Engineer: The target is a TlpA family protein disulfide reductase from Rhodocyclales, and the binder is a minibinder of 73 residues.

Target sequence: MGRVLLCCAVAFAPNAGAAGVDSLFAATLVGTDGGEMALADYRGKPLVVNFWARWCVPCRTELPELAALQAEYAERGLTVLGIAVEDDPAAVREFLAAYGVKYPVGLGRSKAIWLMQTLGNTGSGMPFTLVIDRHGEIVLRKLGLFHKADFEAVAGSLLE

Starting binder: SSEEEEEIVLRDFTPEELRQIIRELERIIRELEAGEGIEAMKIDPEDPEAYQEALQFFKRRLRLVKRYLKKVQ

Co-folded model of the target and the binder:
């Protein structure tokens, strides 16, 4: 009976996700160059959104998998988007280069804390990953390690 | 600058939303200082610099958000 995995039929928590996703796409972050990074530019895309920090051990271990995921599915329209709970653009840029991360990453600073709350992560735990379809619907929300198998469980409907 | 960069992320918040952010940052800092937030944030318990980096990050955010709120209200 526990088959409902938050598909299009909302089970117990009415999904008010439009407010949280709207807040996400309304956000402007600090880019790794210190400039502005408007998240509205990612609306309409299939997305994997990953909240992370350098001091978060499992966050670091999943970065290569996320980079590989982006590389594998980019031609099918997927964008991986990192939101760093970090202060220093240069430090993040150097760290990402060392891990081979080529997908876009912005520094959320205090806005990242607020965004996680509005997206249902009230404890601000990390890593925290969302899969959002091109219509702005959250099709997967995961607190903890995000593996390729997690993405593949939703990839068919996500990528057409 | 760090202050200018903080304004990039804060300028679209209402004062009420900024107060919510402040309360959340205060909660996180209290939990970290009480030893309770380390597991939720997956801070490496064998790396004392990781704890200090996380705590310093949140304390800096709190100071900057409070300064910004005074500026805009």
């Amino acid at each position: 009976m526990g088959r409902v995995l938050l598909c299009c039929a909302v089970a117990f928590a009415p999904n008010a996700g439009a407010a949280g996703v709207d807040s996400l796409f309304a956000a402007t972050l600090v880019g790794t160059d210190g400039g502005e990074m408007a998240l509205a530019d990612y609306r309409g895309k299939p997305l994997v959104v990953n909240f992370w920090a350098r001091w978060c051990v499992p966050c670091r271990t999943e970065l290569p998998e996320l980079a590989a995921l982006q590389a594998e599915y980019a031609e099918r329209g997927l964008t991986v988007l990192g939101i760093a709970v970090e202060d220093d653009p240069a430090a993040v840029r150097e760290f990402l280069a060392a891990y081979g991360v080529k997908y876009p990453v912005g520094l959320g600073r205090s806005k990242a804390i607020w965004l996680m709350q509005t997206l249902g992560n009230t404890g601000s735990g990390m890593p925290f990953t969302l899969v959002i379809d091109r219509h702005g619907e959250i099709v997967l929300r995961k607190l903890g390690l995000f593996h390729k198998a997690d993405f593949e469980a939703v990839a068919g409907s996500l990528l057409e | 600058s760090s202050e200018e960069e903080e304004e990039i992320v804060l300028r679209d918040f209402t004062p009420e939303e900024l107060r919510q952010i402040i309360r959340e940052l205060e909660r996180i800092i209290r939990e970290l200082e009480a030893g309770e937030g380390i597991e939720a944030m997956k801070i490496d318990p064998e790396d004392p610099e990781a704890y200090q980096e996380a705590l310093q990050f949140f304390k800096r955010r709190l100071r900057l958000v409070k300064r910004y709120l005074k500026k805009v209200q």

Where does the binder sit?

Analyst: Its first helix lies against target Thr28, Val30, Glu36 and the stretch from Arg109 to Lys111. Its second meets the target helix bearing Ile113, Trp114 and Gln117. A binder loop then runs past target Val57 and Met126, and the third helix covers target Trp55 and Val85 to Asp87. All structures and binding outcomes here are computed, not measured. Each mutant is compared with the parent, meaning the best binder so far.

Engineer: What does p.Arg11Ala do to the interaction with the target?

Analyst: It is predicted to loosen it greatly. Binder Arg11, in the first helix, forms a salt bridge with target Glu36, whereas alanine has neither the charge nor the reach and makes no lasting contact. Binder Ser2 and Glu5 also lose contacts, which suggests that the bridge helps seat the whole helix.

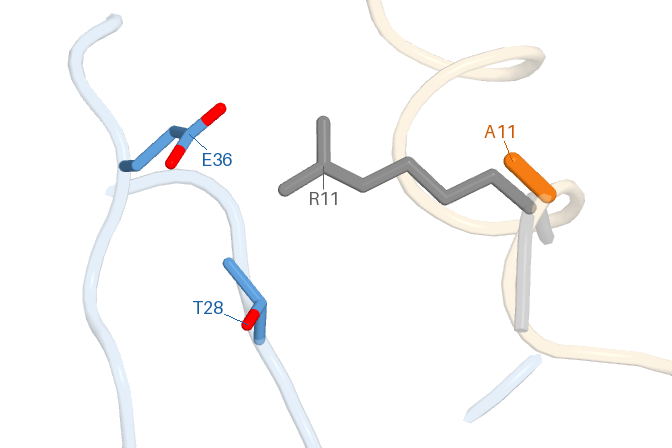
The p.Arg11Ala site with target Thr28 and Glu36, showing the old side chain in gray, the new one in orange and target residues in blue. Here and below, any dashes link polar atoms that lie close in one sampled model; the text goes by what most predictions agree on, which may be fewer bonds.

Engineer: Is p.Glu24Ile beneficial, detrimental or neutral?

Analyst: Strongly detrimental, by prediction. Binder Glu24, in the second helix, rests against target Gln117 and hydrogen bonds to it. The isoleucine mutant cannot be placed reliably on the target, so there are no new contacts to interpret. A branched, nonpolar side chain may be a poor neighbor for that amide.

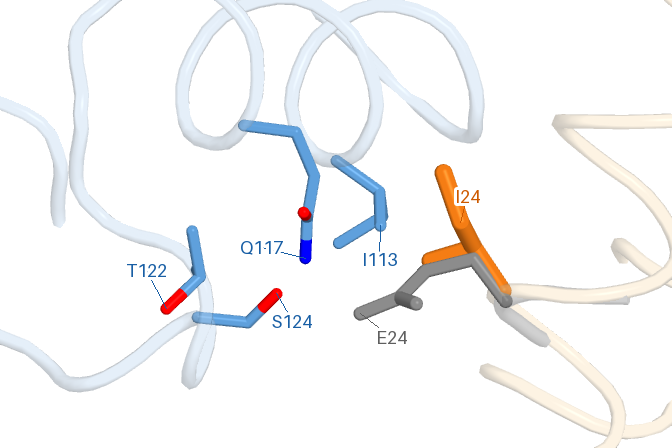
The p.Glu24Ile mutant laid onto the parent's pose, with target Ile113, Gln117, Thr122 and Ser124.

Engineer: Is binding weaker or stronger with p.Arg11Asn?

Analyst: Much weaker in the model. The salt bridge to target Glu36 disappears with nothing stable in its place, and binder Ile8 loses its contact with target Val30. Asparagine is short and neutral, so polarity alone seems insufficient here.

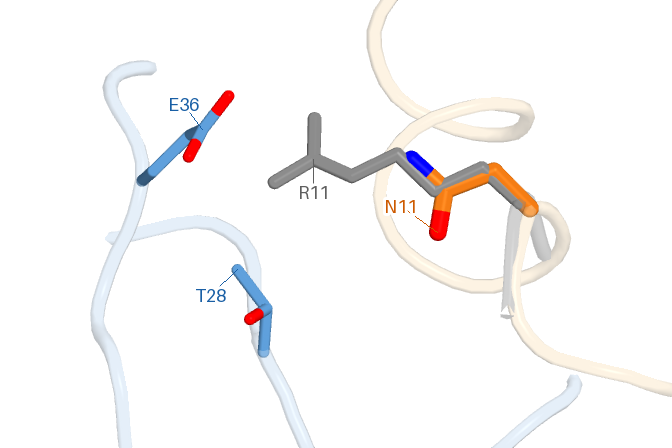
The p.Arg11Asn site with target Thr28 and Glu36.

Engineer: Does the p.Glu24Ala mutant bind more tightly than the parent?

Analyst: No, predicted binding is far weaker. The hydrogen bond to target Gln117 is gone and the binder adopts a different pose, with its Ala24 against target Ala19. In this parent, the polar contact may help settle where the binder sits.

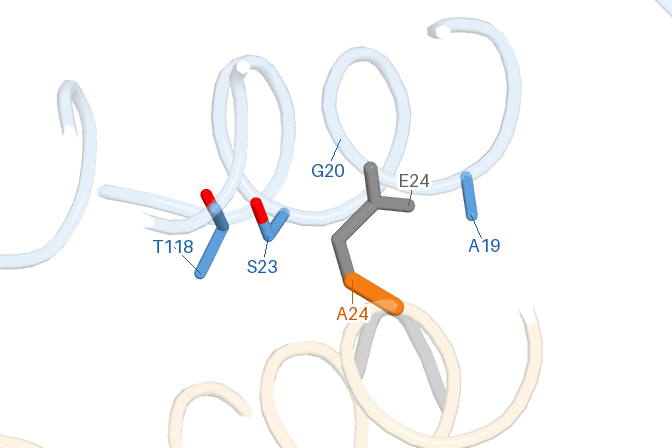
The p.Glu24Ala site with the parent laid onto the new pose, near target Ala19, Gly20, Ser23 and Thr118.

Engineer: What consequence does p.Ser2Trp have for binding?

Analyst: Binding is expected to become much weaker. Binder Ser2, at the start of the first helix, makes a backbone hydrogen bond to target Arg109. Tryptophan gives that up and lies against target Asp87 and Asp88. A large ring beside two carboxylates is probably poor compensation.

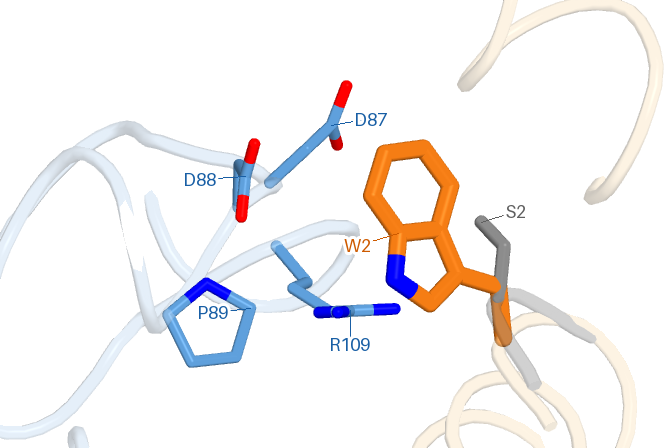
The p.Ser2Trp site with target Asp87, Asp88, Pro89 and Arg109.

Engineer: Does p.Ile8Asn make a better, worse or equivalent binder?

Analyst: A far worse one, as modelled. Binder Ile8 nestles against Thr28, Val30 and Glu36 on the target's strands, while asparagine finds no consistent partner. Binder Ser2 and Glu5 lose contacts too, so the hydrophobic side chain appears to anchor the first helix.

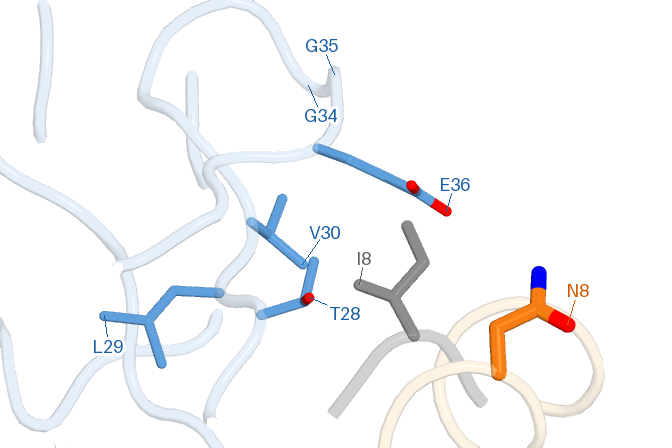
The p.Ile8Asn site with target residues including Thr28, Val30 and Glu36.

Engineer: How does p.Glu24Gln affect the interaction?

Analyst: It tightens the predicted interaction, and this mutant becomes the parent. Binder Gln24 touches and hydrogen bonds to target Gln117 just as glutamate does, so the contacts do not explain the gain. A neutral amide may cost less to withdraw from water than a carboxylate.

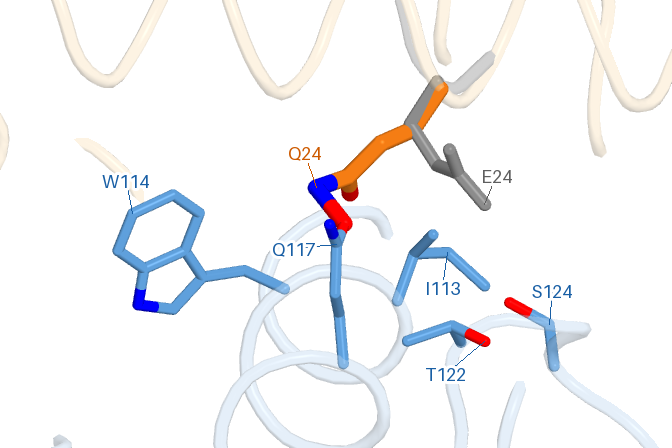
The p.Glu24Gln site with target residues including Ile113, Trp114 and Gln117.

Engineer: Which label fits p.Gln24Leu: beneficial, detrimental or neutral?

Analyst: Detrimental, by a large computed margin. Leucine cannot supply the side-chain hydrogen bond to target Gln117, and no dependable pose emerges. Together with the isoleucine result, this suggests that nonpolar bulk is unwelcome at this position.

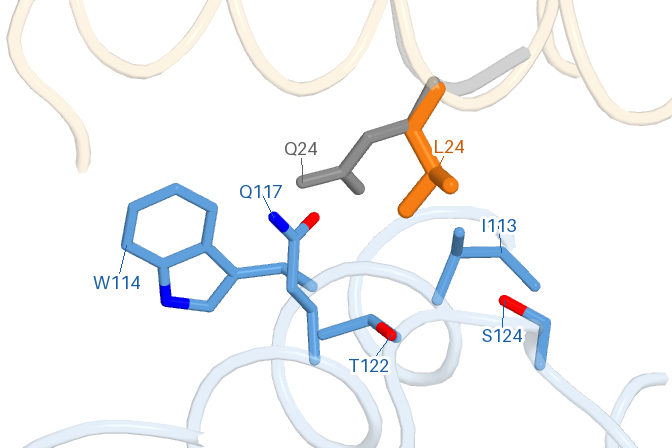
The p.Gln24Leu mutant laid onto the parent's pose, near target Ile113, Trp114 and Gln117.

Engineer: Weaker or stronger with p.Ser2Phe?

Analyst: Far weaker, the prediction says. Phenylalanine keeps the backbone hydrogen bond to target Arg109 but loses the one serine's side chain makes in this parent. Like tryptophan, it meets target Asp87 and Asp88, and binder Glu5, Val9 and Arg61 lose some packing. An aromatic ring seems to crowd this polar corner.

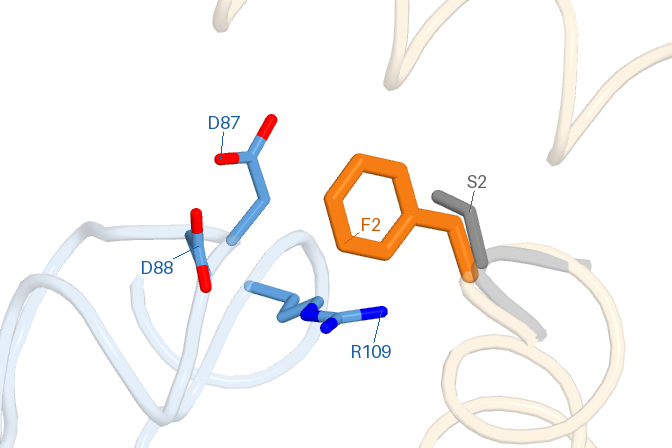
The p.Ser2Phe site with target Asp87, Asp88 and Arg109.

Engineer: Does p.Asp44Thr give tighter binding than the parent?

Analyst: No, modelled binding is essentially unchanged, and the parent stays. Binder loop residue Asp44 touches target Val57; threonine does not, and binder Lys42 loses its backbone bond to that valine. Meanwhile binder Asp12 gains a salt bridge to target Lys111, and binder Met41 reaches target Gly125 and Met126. The gains and losses may cancel.

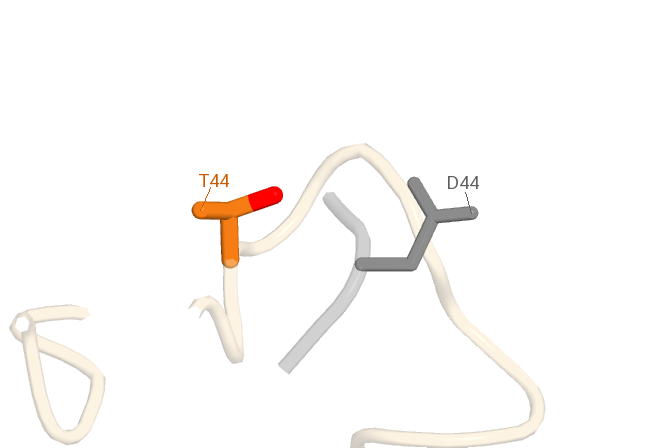
The p.Asp44Thr site with the parent laid onto the new pose and no target residue close enough to draw.

Engineer: What happens to binding with p.Met41His?

Analyst: It is predicted to weaken. Binder Met41, in the same loop, only grazes target Trp55, Cys56, Gly123 and Ser124. Histidine settles against Ser124 and hydrogen bonds to its backbone, and binder Arg60 gains packing with target Asp87. However, binder Glu6 loses its bond to the backbone of target Ser110, and binder Val9 loses contact with target Arg109. Those losses may outweigh the gains.

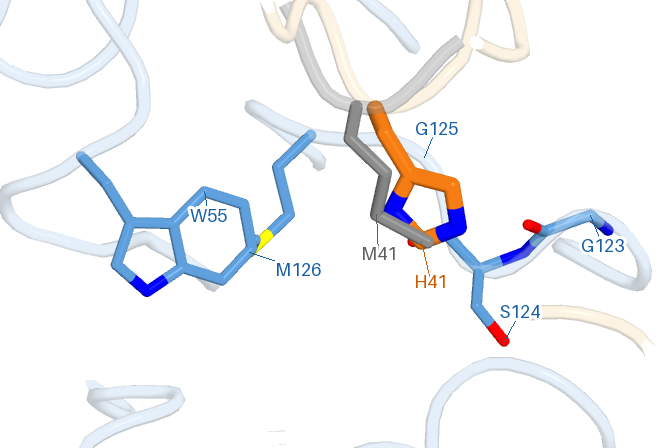
The p.Met41His site with target Trp55 and Gly123 through Met126.

Engineer: Evaluate p.Glu6Gln: better, worse or equivalent?

Analyst: A much worse binder, by prediction. Binder Glu6, in the first helix, forms a salt bridge with target Arg109 and hydrogen bonds to the side chain and backbone of target Ser110. Glutamine merely brushes Arg109. Binder Glu5 gains a backbone bond to that arginine but loses packing, and binder Ser2 loses its own backbone bond. Since the shape hardly changes, the negative charge is probably what matters.

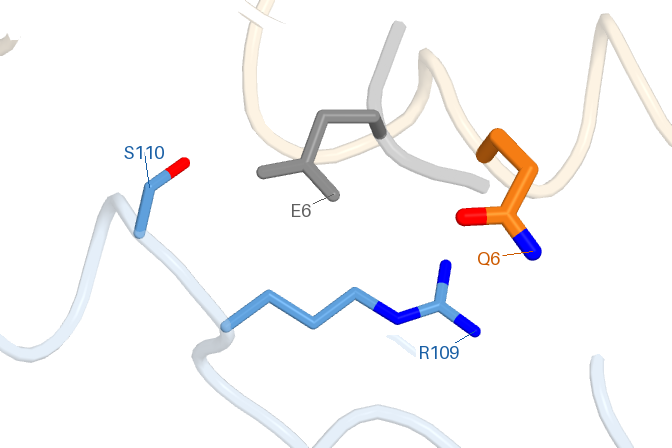
The p.Glu6Gln site with target Arg109 and Ser110.

Engineer: What does p.Phe13Tyr do to the interaction?

Analyst: It sharply loosens the computed interaction. Binder Phe13, in the loop after the first helix, lies against target Lys111 and Trp114. With tyrosine, the binder's placement is too uncertain to interpret. The added hydroxyl may lack room or a hydrogen-bonding partner.

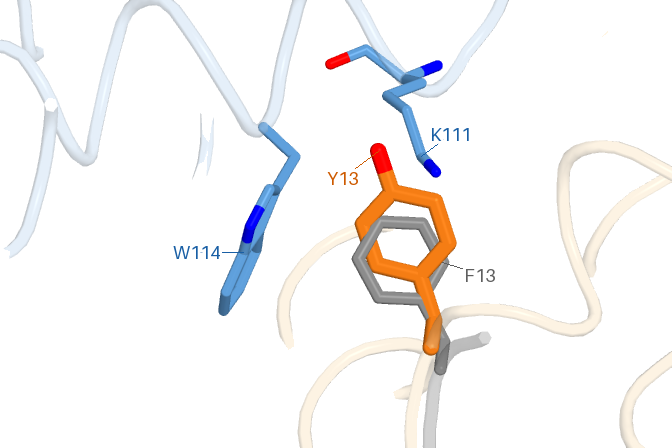
The p.Phe13Tyr mutant laid onto the parent's pose, with target Lys111 and Trp114.

Engineer: Would you call p.Phe13Leu beneficial, detrimental or neutral?

Analyst: Beneficial in the model, so it joins Gln24 in the parent. Leucine keeps the packing against target Lys111 and Trp114. Next door, binder Asp12 gains a salt bridge with Lys111, although binder Glu5 loses touch with target Pro89. A smaller hydrophobic side chain may let the loop fit more comfortably.

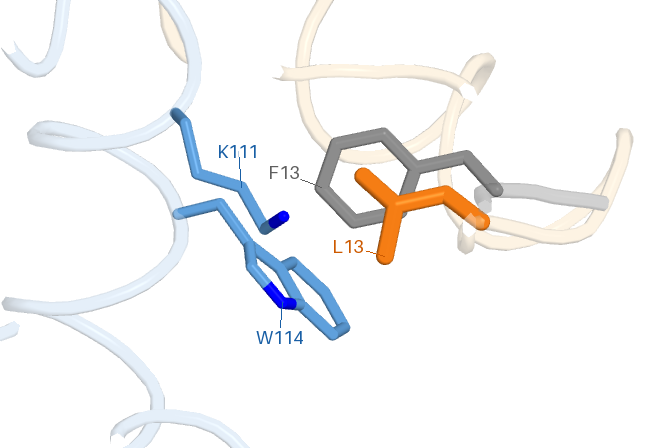
The p.Phe13Leu site with target Lys111 and Trp114.

Engineer: Is the binder weaker or stronger with p.Arg11Lys?

Analyst: Neither, as predicted, and the parent keeps arginine. Lysine preserves the salt bridge to target Glu36. Set beside alanine and asparagine, this implies that the position needs a long, positively charged side chain, and that either kind serves.

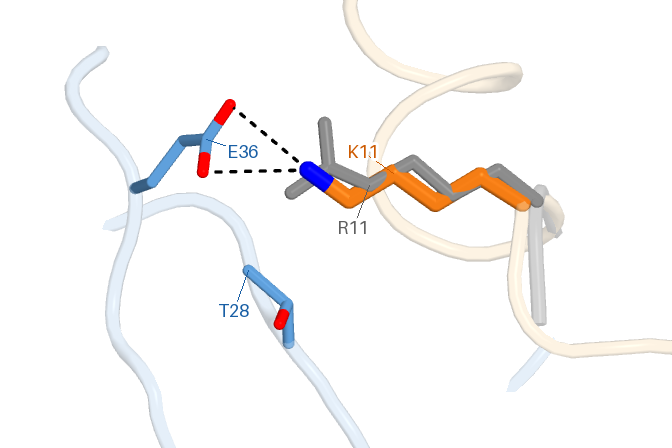
The p.Arg11Lys site with target Thr28 and Glu36.

Engineer: Does the p.Lys42Gly mutant hold the target more tightly than the parent?

Analyst: Yes, it is predicted to bind more tightly, and it becomes the parent. Glycine keeps the loop's backbone-to-backbone hydrogen bond with target Val57. Lysine's contact with target Pro58 goes, as does that of binder Asp44 with Val57, so the contacts do not account for the improvement. Glycine may allow a less strained backbone conformation.

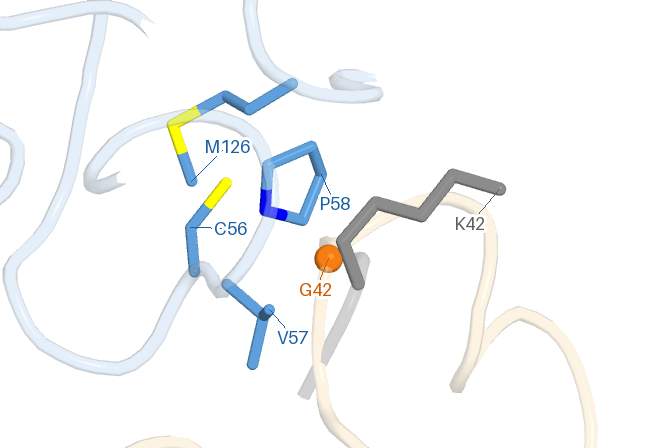
The p.Lys42Gly site with target Cys56, Val57, Pro58 and Met126.

Engineer: What consequence does p.Ile43Leu have?

Analyst: None of note for computed binding, so isoleucine stays. At this binder loop position, both side chains rest on target Trp55. Its broad ring apparently accepts either branching pattern.

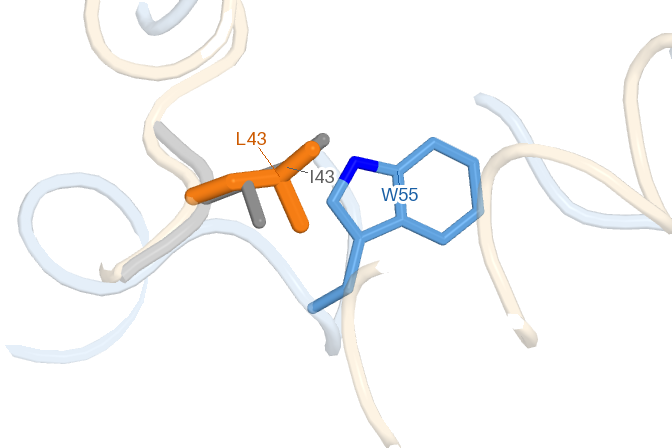
The p.Ile43Leu site with target Trp55.

Engineer: Is the binder with p.Gln24Ala better, worse or equivalent?

Analyst: Equivalent, by prediction, and glutamine is retained. Binder Gln24 contacts target Ile113 and Gln117 and hydrogen bonds to the latter, while alanine only skims both. Alanine here is very costly in the starting binder, so the background matters. With Leu13 and Gly42 present, the rest of the interface may hold the pose without this bond, though neither can be credited alone.

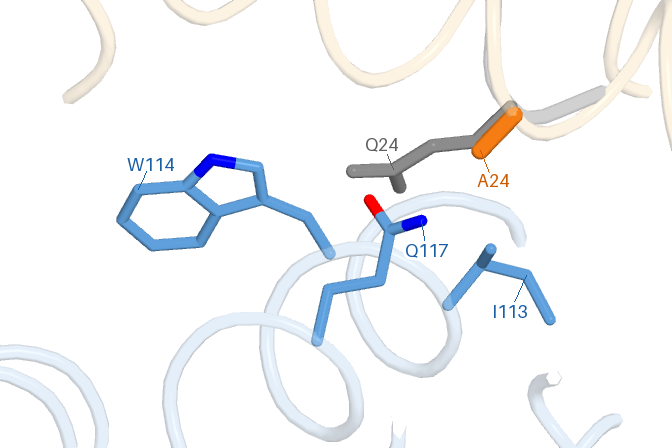
The p.Gln24Ala site with target Ile113, Trp114 and Gln117.

Engineer: How does p.Ala54Gly change the interaction?

Analyst: Very little; the modelled interaction holds, and the parent is kept. Binder Ala54, in the third helix, sits against target Trp55, which glycine scarcely reaches. Binder Glu53 is also no longer close to the like charge of target Glu86, which might offset the lost packing.

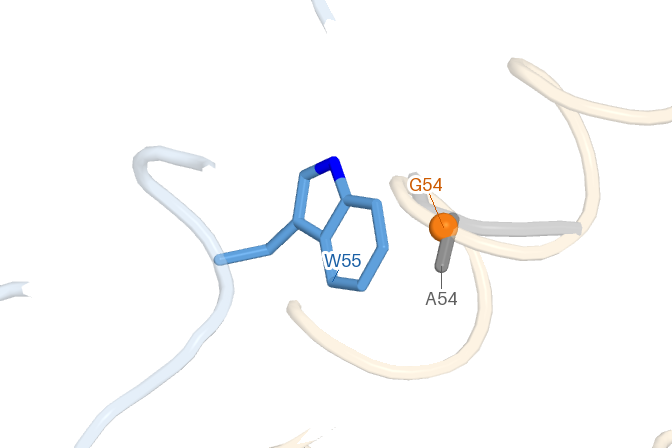
The p.Ala54Gly site with target Trp55.

Engineer: Which design comes out best overall?

Analyst: The one carrying p.Phe13Leu + p.Glu24Gln + p.Lys42Gly. It is predicted to bind far better than the starting binder, and its interface is modelled with confidence.

Its sequence is: SSEEEEEIVLRDLTPEELRQIIRQLERIIRELEAGEGIEAMGIDPEDPEAYQEALQFFKRRLRLVKRYLKKVQ

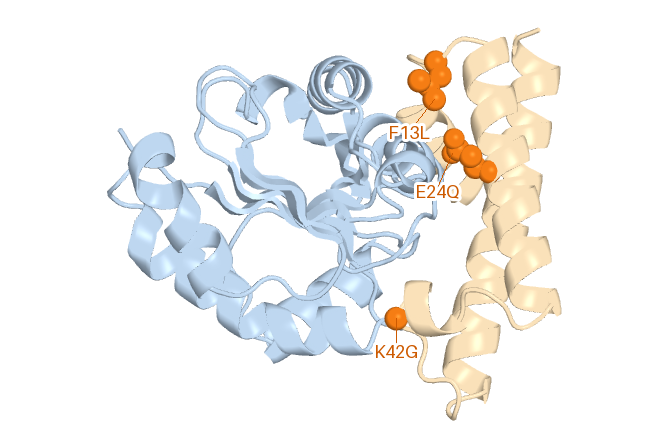
The whole final complex, with the target in pale blue, the binder in pale orange and the side chains that differ from the start as orange spheres.

Engineer: What does this target want from a binder?

Analyst: The predictions favor a first helix held by complementary charges and hydrophobic packing. That means glutamate at binder position 6 for target Arg109 and Ser110, arginine or lysine at 11 for target Glu36, isoleucine at 8 against the target's strands, and a small serine at 2 beside target Arg109.

Further along the binder, they favor leucine at 13 against target Lys111 and Trp114, neutral glutamine at 24 facing target Gln117, and glycine at 42, where the backbone bonds to target Val57. Around target Trp55 there is more latitude, with isoleucine or leucine at binder position 43 and alanine or glycine at 54. Binder Phe57 and Phe58 add packing, and Arg60 and Arg61 pair with target Asp87, but no mutant tests them.

The predictions argue against aromatic rings at binder position 2, losing the charge at 6 or 11, asparagine at 8, tyrosine at 13, branched hydrophobic residues at 24 and histidine at 41. Alanine at 24 is tolerated only in the improved background, so a mutation is best judged in the parent that will carry it.